Engineer: The site on this target, a SnoaL-like domain-containing protein from Streptosporangiales, features a loop aspartate with an arginine close by on either side. The binder is an antibody Fv, numbered sequentially along each chain.

Target: MTSLNFSRLHPALDRQLAALAARDLDGLLANYSPDAVVVRFDRTADGEAEIREMFADYMALEPELVELVHYAETDDVIFYRAVMSLAGTAYCTLGTLVLREGRIWRQTAAVETG

Starting Fv: VH: QVQLQESGPGLVKPSETLSLTCTVSGFSPTHNWIHWVRQAPGKGLEWLGVIETSGSTLYNTPFTSRLTISVDTSKNQFSLKLSSVTAADTAVYYCARLDFSKFDHWGQGTLVTVSS VL: EIVLTQSPDFQSVTPKEKVTITCRASQSVEGMLHWYQQKPDQSPKLLIKHADILASGIPSRFSGSGSGTDFTLTINSLEAEDAATYYCQQGKSQLLTFGQGTKLEIK

Predicted structure:
């Protein structure tokens, strides 16, 4: 159920989506800078160990991309709106990835509530 | 190992201020927020509020005029103050860590009795 | 404010029985419904997260189901140590709420 047909996504987003689809926690963490920070409304994860813990919990929800609704990028900033299935429930999510040297340095993520 | 430990006086007189601390370890208080929850004897769980890293607070509606939650990150401590207490505020008070909408870790709780 | 109503309030049960506890939300909480077990004089413990995922270390006799407004906690073969009070909690709203609790006692 993909509503948009792009020639190609930013490689950093491609790697994120592939790692999530494969449930590949090590591959996911390889996409992050050692000093990366992920910010959600309910917590912040700073550095590899905390980000690993956050995504281990997230991956237990069996995340699946249902639809990439909106997408914008620059060389080092990615902004998306996506429908993700988490534990079998579809959620509209919003996020930003800020890159340094091809790796995620800063990230925001939120589940939109209607 | 994530741990939370509540402490404070067990007895508070009516009309005075209830004051508690929650000391945390095994995670950074600037990266995870703790919430306060209480349970009156024989009753259910009641969410009180939270303080975010920014210092912003969110309190359950009945408590907005009486509740103050704060954090001292240098001491790994969260604090709760509830002013103008009555017998209805007698409860076990818990601090708990929220992660992705659920409480994954709880303190052991501390009973506060409001009595003359 | 999202109100969670559990049923039953209390149930006296025999070991090995199947026990079902329900939680109904006053509006949709999607999949953001969690279950806690609280034994006497103990803190609550996370039992089931996100409606149907067992928390770490929880025995497989516990299971959860539901989405939206109607949720169920099931204990497939009750053990004596499962005598406790069970609470649901929603995290859809920033104003978090709990159900009123369901107390299970052993006959």
């Amino acid at each position: 159920m993909t509503s948009l047909n792009f020639s190609r996504l930013h490689p950093a987003l491609d790697r994120q989506l592939a790692a999530l689809a494969a449930r590949d926690l090590d591959g996911l963490l390889a996409n992050y800078s050692p000093d990366a920070v992920v910010v959600r409304f309910d917590r912040t994860a700073d550095g590899e160990a905390e980000i690993r813990e956050m995504f281990a919990d997230y991956m237990a929800l069996e995340p699946e991309l249902v639809e990439l609704v909106h997408y914008a990028e620059t060389d080092d900033v990615i902004f998306y709106r996506a429908v993700m299935s988490l534990a079998g429930t579809a959620y509209c999510t919003l996020g930003t990835l800020v890159l340094r040297e091809g790796r995620i340095w800063r990230q925001t993520a939120a589940v939109e509530t209607g | 190992q994530v741990q939370l430990q509540e402490s404070g006086p067990g007895l508070v007189k009516p009309s005075e201020t209830l004051s508690l601390t929650c000391t945390v370890s095994g995670f950074s208080p600037t990266h995870n927020w703790i919430h306060w929850v209480r349970q009156a004897p024989g009753k259910g769980l009641e969410w009180l509020g939270v303080i975010e890293t920014s210092g912003s607070t969110l309190y359950n509606t009945p408590f907005t005029s009486r509740l103050t939650i704060s954090v001292d990150t240098s001491k790994n401590q969260f604090s709760l103050k509830l002013s103008s207490v009555t017998a209805a505020d007698t409860a076990v008070y818990y601090c708990a860590r929220l992660d992705f909408s659920k409480f994954d870790h709880w303190g052991q709780g501390t009973l506060v009795t409001v009595s003359s | 404010e999202i109100v969670l109503t559990q049923s039953p309030d209390f149930q006296s049960v025999t070991p090995k029985e199947k026990v079902t506890i329900t939680c109904r939300a006053s509006q949709s909480v999607e999949g953001m419904l969690h279950w806690y077990q609280q034994k006497p004089d103990q803190s609550p413990k996370l039992l089931i997260k996100h409606a149907d995922i067992l928390a770490s270390g929880i025995p497989s006799r516990f299971s959860g189901s539901g989405s939206g407004t109607d949720f169920t906690l099931t204990i497939n073969s009750l053990e004596a140590e499962d005598a406790a009070t069970y609470y649901c909690q929603q995290g859809k709203s920033q104003l978090l709420t709990f159900g009123q609790g369901t107390k299970l006692e052993i006959k």

Where does the Fv sit?

Analyst: Its VH domain covers that aspartate, target Asp42, along with Arg40 and Arg43, while VL lies against target Leu61 and Tyr91. Binder residues carry a VH or VL label, and unlabelled ones are the target's. All structures and binding effects here are computed predictions, not measurements.

Engineer: Call the best design so far the parent. After VH His31→Ile and VH Phe100→Leu, how well does the Fv bind?

Analyst: VH His31 pairs its backbone with Thr44, rests against Thr44, Asp46 and Glu50, and hydrogen-bonds to Glu50. VH Phe100 contacts Leu61, Leu86 and Val111, with its backbone bonded to Asp42. The mutant is predicted to bind far less well. It has no reliable pose, and the effects of the two replacements can't be separated.

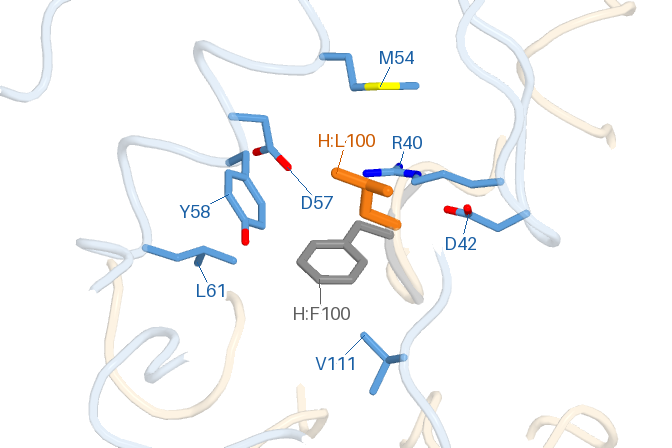
VH Phe100→Leu is overlaid on the parent's pose near Asp42, Leu61 and Val111, with the old side chain gray, the new one orange and target residues blue. Dashes in these pictures mark polar contacts in a single prediction; some don't hold up in repeat predictions, and the text doesn't count them.

Engineer: Is VH His31→Tyr alone expected to increase affinity?

Analyst: This removes the same histidine beside Thr44, Asp46 and Glu50. No, a large decrease is expected, and the complex can't be placed with confidence. The longer tyrosine may fit poorly where the CDR-H1 backbone meets the target's strand.

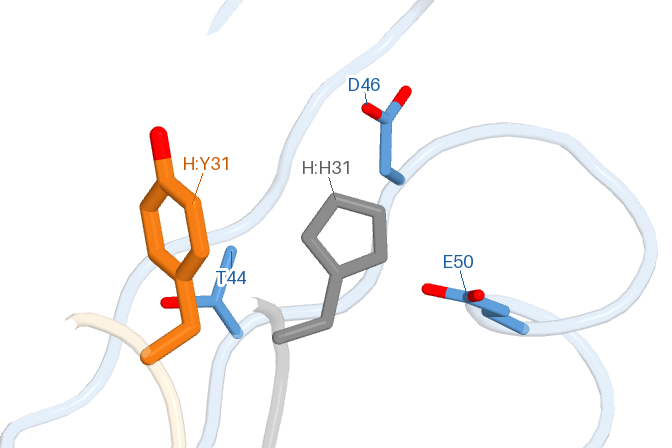
VH His31→Tyr is shown with Thr44, Asp46 and Glu50.

Engineer: How would you tag VH Ser101→Val: better, worse or tie?

Analyst: This CDR-H3 serine only grazes Asp42. The predicted tag is worse, by a wide margin, with no dependable pose. So faint a contact doesn't explain the loss, though a branched side chain might disturb the loop.

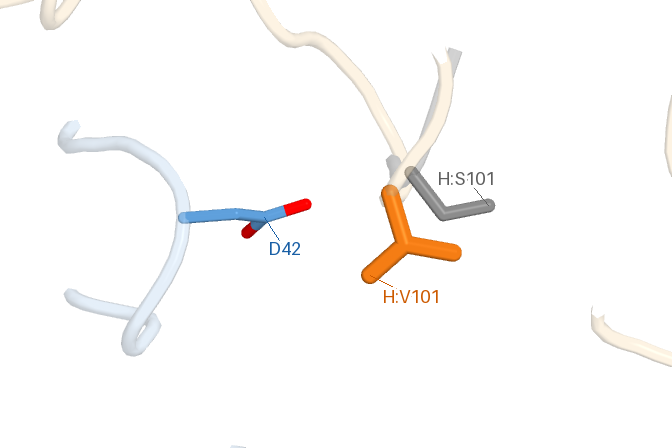
VH Ser101→Val is shown beside Asp42.

Engineer: Is VL Ile53→Leu good or bad for binding?

Analyst: The isoleucine, in CDR-L2, brushes Ala60 and Leu61 on a target helix. The replacement is predicted to be very bad, and no trustworthy pose emerges. The two side chains are the same size, so the position of the branch may matter.

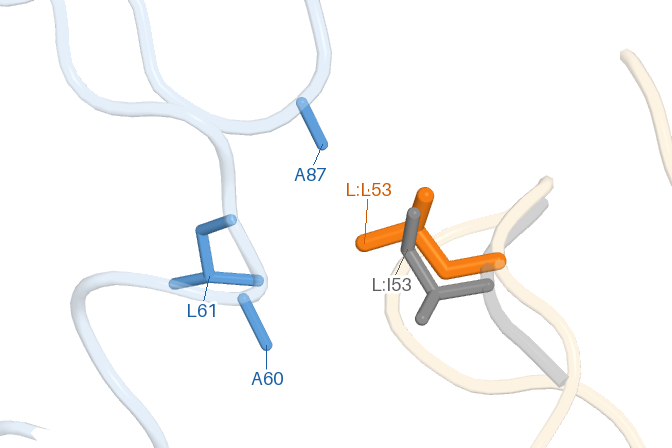
VL Ile53→Leu appears with Ala60, Leu61 and Ala87.

Engineer: Is the mutant with VH Leu98→Tyr and VL Gly31→Ile a stronger or weaker binder than the parent?

Analyst: VH Leu98 hardly reaches Asp42, and VL Gly31, in CDR-L1, offers a backbone hydrogen bond to Tyr91. The mutant is predicted to be far stronger, and it becomes the parent. VH Tyr98 lies against Asp42, while VL Ile31 nestles among Leu86, Ala87 and Tyr91. Hydrogen bonds form from VH Trp33 to the Phe41 backbone and from VL Glu30 to Tyr91, though VH His31 lets go of Asp46 and Glu50. Both replacements plausibly fill empty space, and neither can take the credit alone.

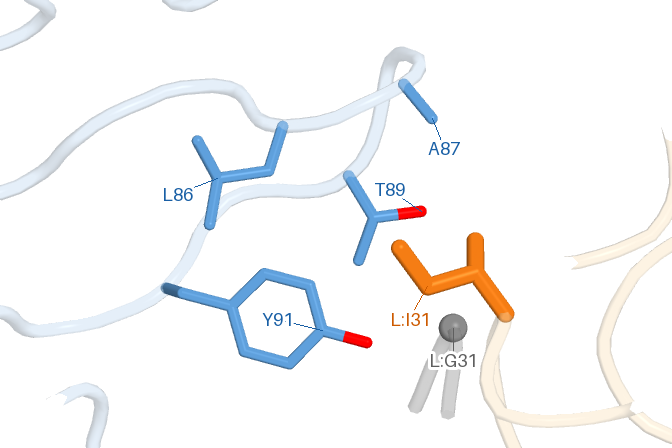
VL Gly31→Ile is shown among Leu86, Ala87, Thr89 and Tyr91.

Engineer: How well does it bind after VH Tyr98→Glu and VL Ile53→Val?

Analyst: The tyrosine covers Asp42, and in this parent the isoleucine sits against Ala60 and Leu61. Predicted binding is much poorer. There is no reliable pose to inspect, but glutamate could repel Asp42, and valine could leave a gap at the helix.

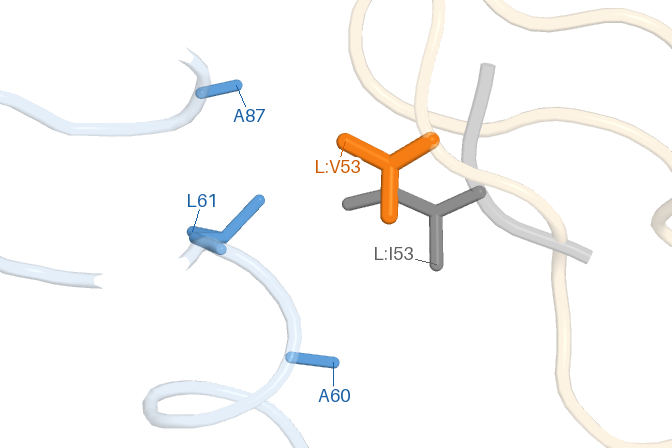
VL Ile53→Val is drawn with Ala60, Leu61 and Ala87.

Engineer: Should VH Tyr98→Trp with VL Met32→Phe raise affinity?

Analyst: The tyrosine again starts on Asp42, and the methionine touches Tyr91 and Thr113. No, essentially no change is expected, so the parent stays. Both new rings keep those partners, although VH Asp99 loses its packing against Arg43. These positions seem to allow some variety among bulky side chains.

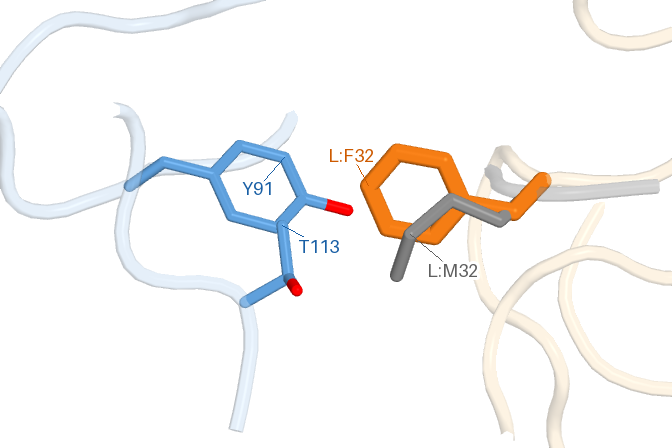
VL Met32→Phe is shown with Tyr91 and Thr113.

Engineer: Better, worse or tie for VL Asp52→Lys?

Analyst: That CDR-L2 aspartate has no steady contact with the target. The prediction is better, and the lysine is carried forward. It reaches Ala87 in a target loop, so its length probably helps. A positive charge may also suit this generally acidic target.

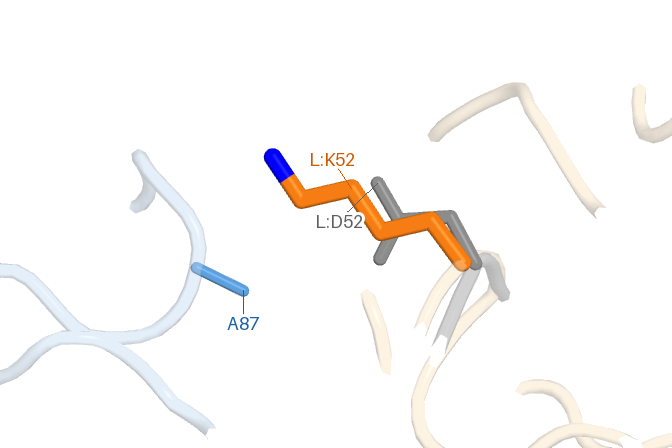
VL Asp52→Lys appears beside Ala87.

Engineer: Are VH Thr53→Asn and VL Ile31→Leu together good or bad for binding?

Analyst: The threonine, in CDR-H2, skims Phe41, while the isoleucine contacts Leu86, Ala87 and Tyr91. The computed effect is bad. VH Asn53 still only skims Phe41, but VL Leu31 keeps just Ala87, and VH Asp99 no longer packs against Arg43. Leucine's poorer fit is a plausible cause, though the asparagine may contribute.

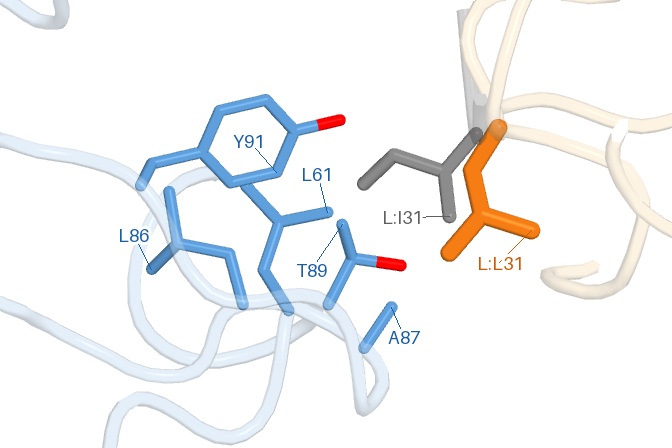
VL Ile31→Leu is shown with Leu61, Leu86, Ala87 and Tyr91.

Engineer: Stronger or weaker with VH Asn32→Glu and VH Arg97→Asn?

Analyst: VH Asn32 lightly touches Asp42 and Arg43. VH Arg97 forms a salt bridge with Glu53, while lying near the like charge of Arg43. The mutant is predicted to be far weaker, and its pose is unresolved. Removing that bridge and adding an acid near Asp42 could each hurt.

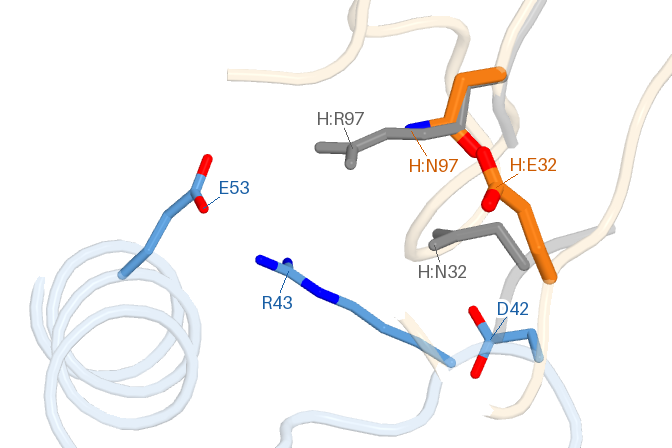
VH Arg97→Asn and VH Asn32→Glu are overlaid on the parent's pose beside Asp42, Arg43 and Glu53.

Engineer: After VH Asn32→Phe alone, how well does the Fv bind?

Analyst: The asparagine has only those glancing contacts with Asp42 and Arg43. The mutant is predicted to bind better, and it becomes the parent. VH Phe32 lies against Arg43, likely because an aromatic face suits arginine's flat, charged end. Hydrogen bonds appear from VH His31 to the Thr44 backbone, from the VL Ile31 backbone to Tyr91, and from VL Lys52 to the Ala87 backbone. VL Lys49 loses its salt bridge with Asp57.

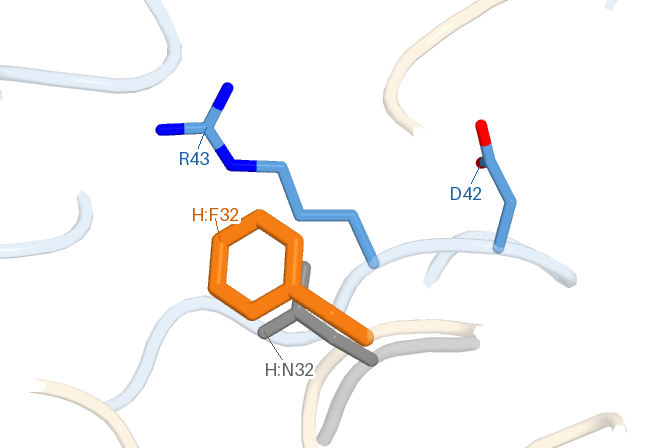
VH Asn32→Phe is drawn with Asp42 and Arg43.

Engineer: Is an increase in affinity expected from VH Trp33→Asp with VL Met32→Phe?

Analyst: The tryptophan covers Phe41 and Asp42 and hydrogen-bonds to the Phe41 backbone, while the methionine meets Tyr91 and Thr113. No, a decrease is expected. VL Phe32 keeps the methionine's partners, but VH Asp33 touches only Asp42. VH Thr53 picks up a bond to the Phe41 backbone and salt bridges to Asp57 form, apparently without compensating. Losing the tryptophan is the likelier cause, since VL Phe32 also appears in the mutant that ties.

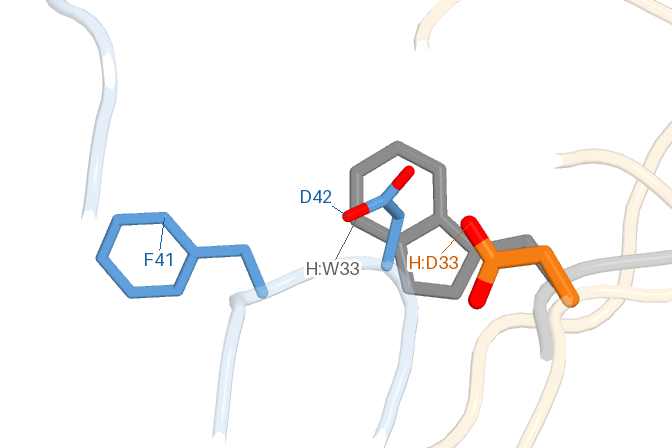
VH Trp33→Asp is shown beside Phe41 and Asp42.

Engineer: Which tag fits VH Asp99→Glu: better, worse or tie?

Analyst: The aspartate forms salt bridges with Arg40 and Arg43 and rests against Arg43, close to the acidic Asp42 and Asp57. The prediction is worse. Glutamate keeps both bridges, and VH Lys102 and VL Lys49 gain bridges to Asp57, so the contacts don't explain the drop. Perhaps the longer side chain fits with some strain.

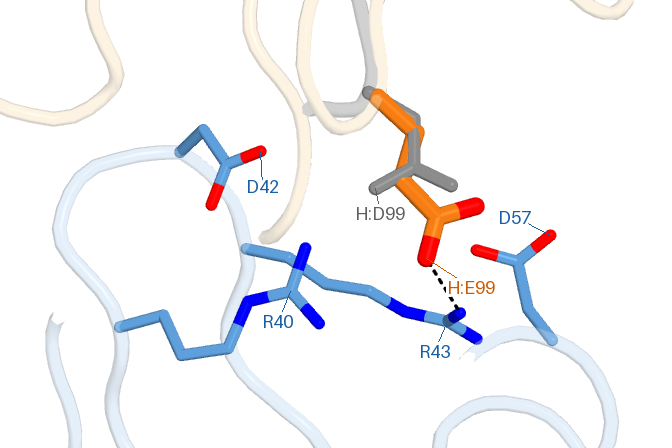
VH Asp99→Glu appears among Arg40, Asp42, Arg43 and Asp57.

Engineer: Good or bad for binding: VH Phe100→Ser?

Analyst: In this parent the ring contacts Leu61 and Val111, and its backbone bonds to Asp42. The modelled effect is bad. Serine retains the backbone bond and adds a hydrogen bond to Arg40, but the hydrophobic contacts vanish, as do the hydrogen bonds that accompany VH Phe32. A small polar group seems a poor trade for the ring.

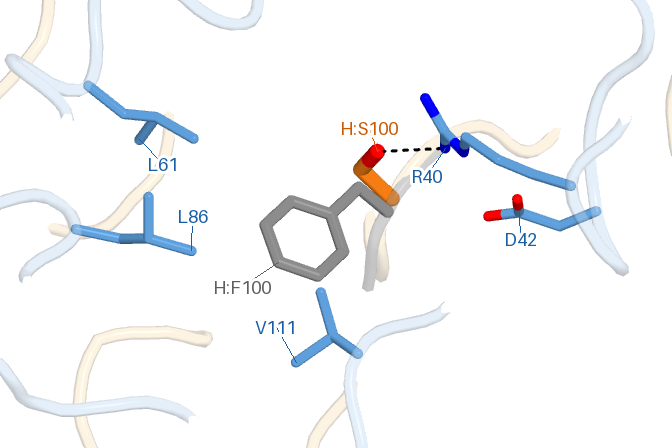
VH Phe100→Ser is shown with Arg40, Asp42, Leu61, Leu86 and Val111.

Engineer: Does VL Ile31→Glu give a stronger or weaker binder than the parent?

Analyst: The isoleucine sits on Leu86, Ala87 and Tyr91, with its backbone bonded to Tyr91. The mutant is predicted to be weaker. Glutamate hydrogen-bonds to Thr89 but gives up those contacts. VL Glu30 also loses Tyr91, and VL Lys52 loses its bond to Ala87. This patch probably prefers a nonpolar partner.

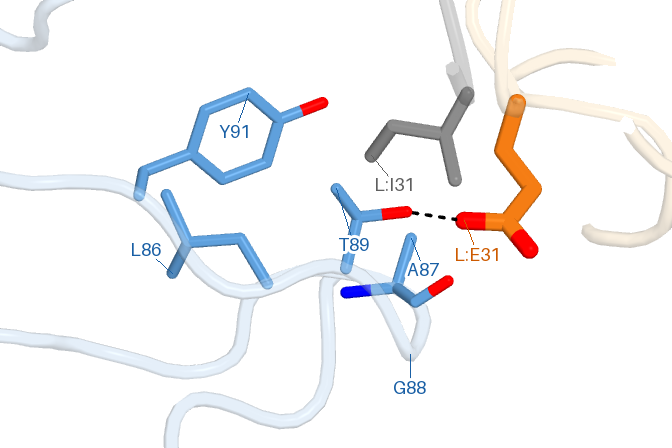
VL Ile31→Glu is drawn with Leu86, Ala87, Thr89 and Tyr91.

Engineer: Which design ranks best overall?

Analyst: The one carrying VH Asn32→Phe, VH Leu98→Tyr, VL Gly31→Ile and VL Asp52→Lys. It is predicted to bind far better than the starting Fv, and its interface is modelled with confidence.

Its sequence: VH: QVQLQESGPGLVKPSETLSLTCTVSGFSPTHFWIHWVRQAPGKGLEWLGVIETSGSTLYNTPFTSRLTISVDTSKNQFSLKLSSVTAADTAVYYCARYDFSKFDHWGQGTLVTVSS VL: EIVLTQSPDFQSVTPKEKVTITCRASQSVEIMLHWYQQKPDQSPKLLIKHAKILASGIPSRFSGSGSGTDFTLTINSLEAEDAATYYCQQGKSQLLTFGQGTKLEIK

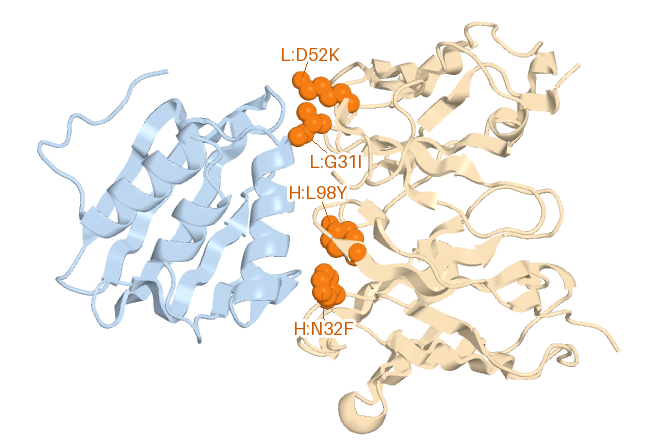
The whole complex shows the target in pale blue and the binder in pale orange, with side chains that differ from the start as orange spheres.

Engineer: So what does this target want from a binder?

Analyst: Around Phe41, Asp42 and Arg43, the predictions favor aromatic side chains: VH Phe32, VH Trp33, and tyrosine or tryptophan at VH position 98. Of these, only VH Phe32 is supported by a single replacement. They also favor the short VH Asp99 bridging Arg40 and Arg43, VH His31 alongside Thr44, and the VH Phe100 ring on Leu61 and Val111.

In VL, they favor Ile31 against target Leu86, Ala87 and Tyr91, VL Ile53 on the helix at Ala60 and Leu61, and the long VL Lys52 reaching Ala87. VL position 32 appears to accept methionine or phenylalanine.

They argue against new acids beside Asp42, though that evidence comes from paired replacements, and against polar side chains on the hydrophobic patches, even when these gain a hydrogen bond. Modest changes in shape deserve caution too, since VH Asp99→Glu, VH Ser101→Val and VL Ile53→Leu each lower predicted binding on their own.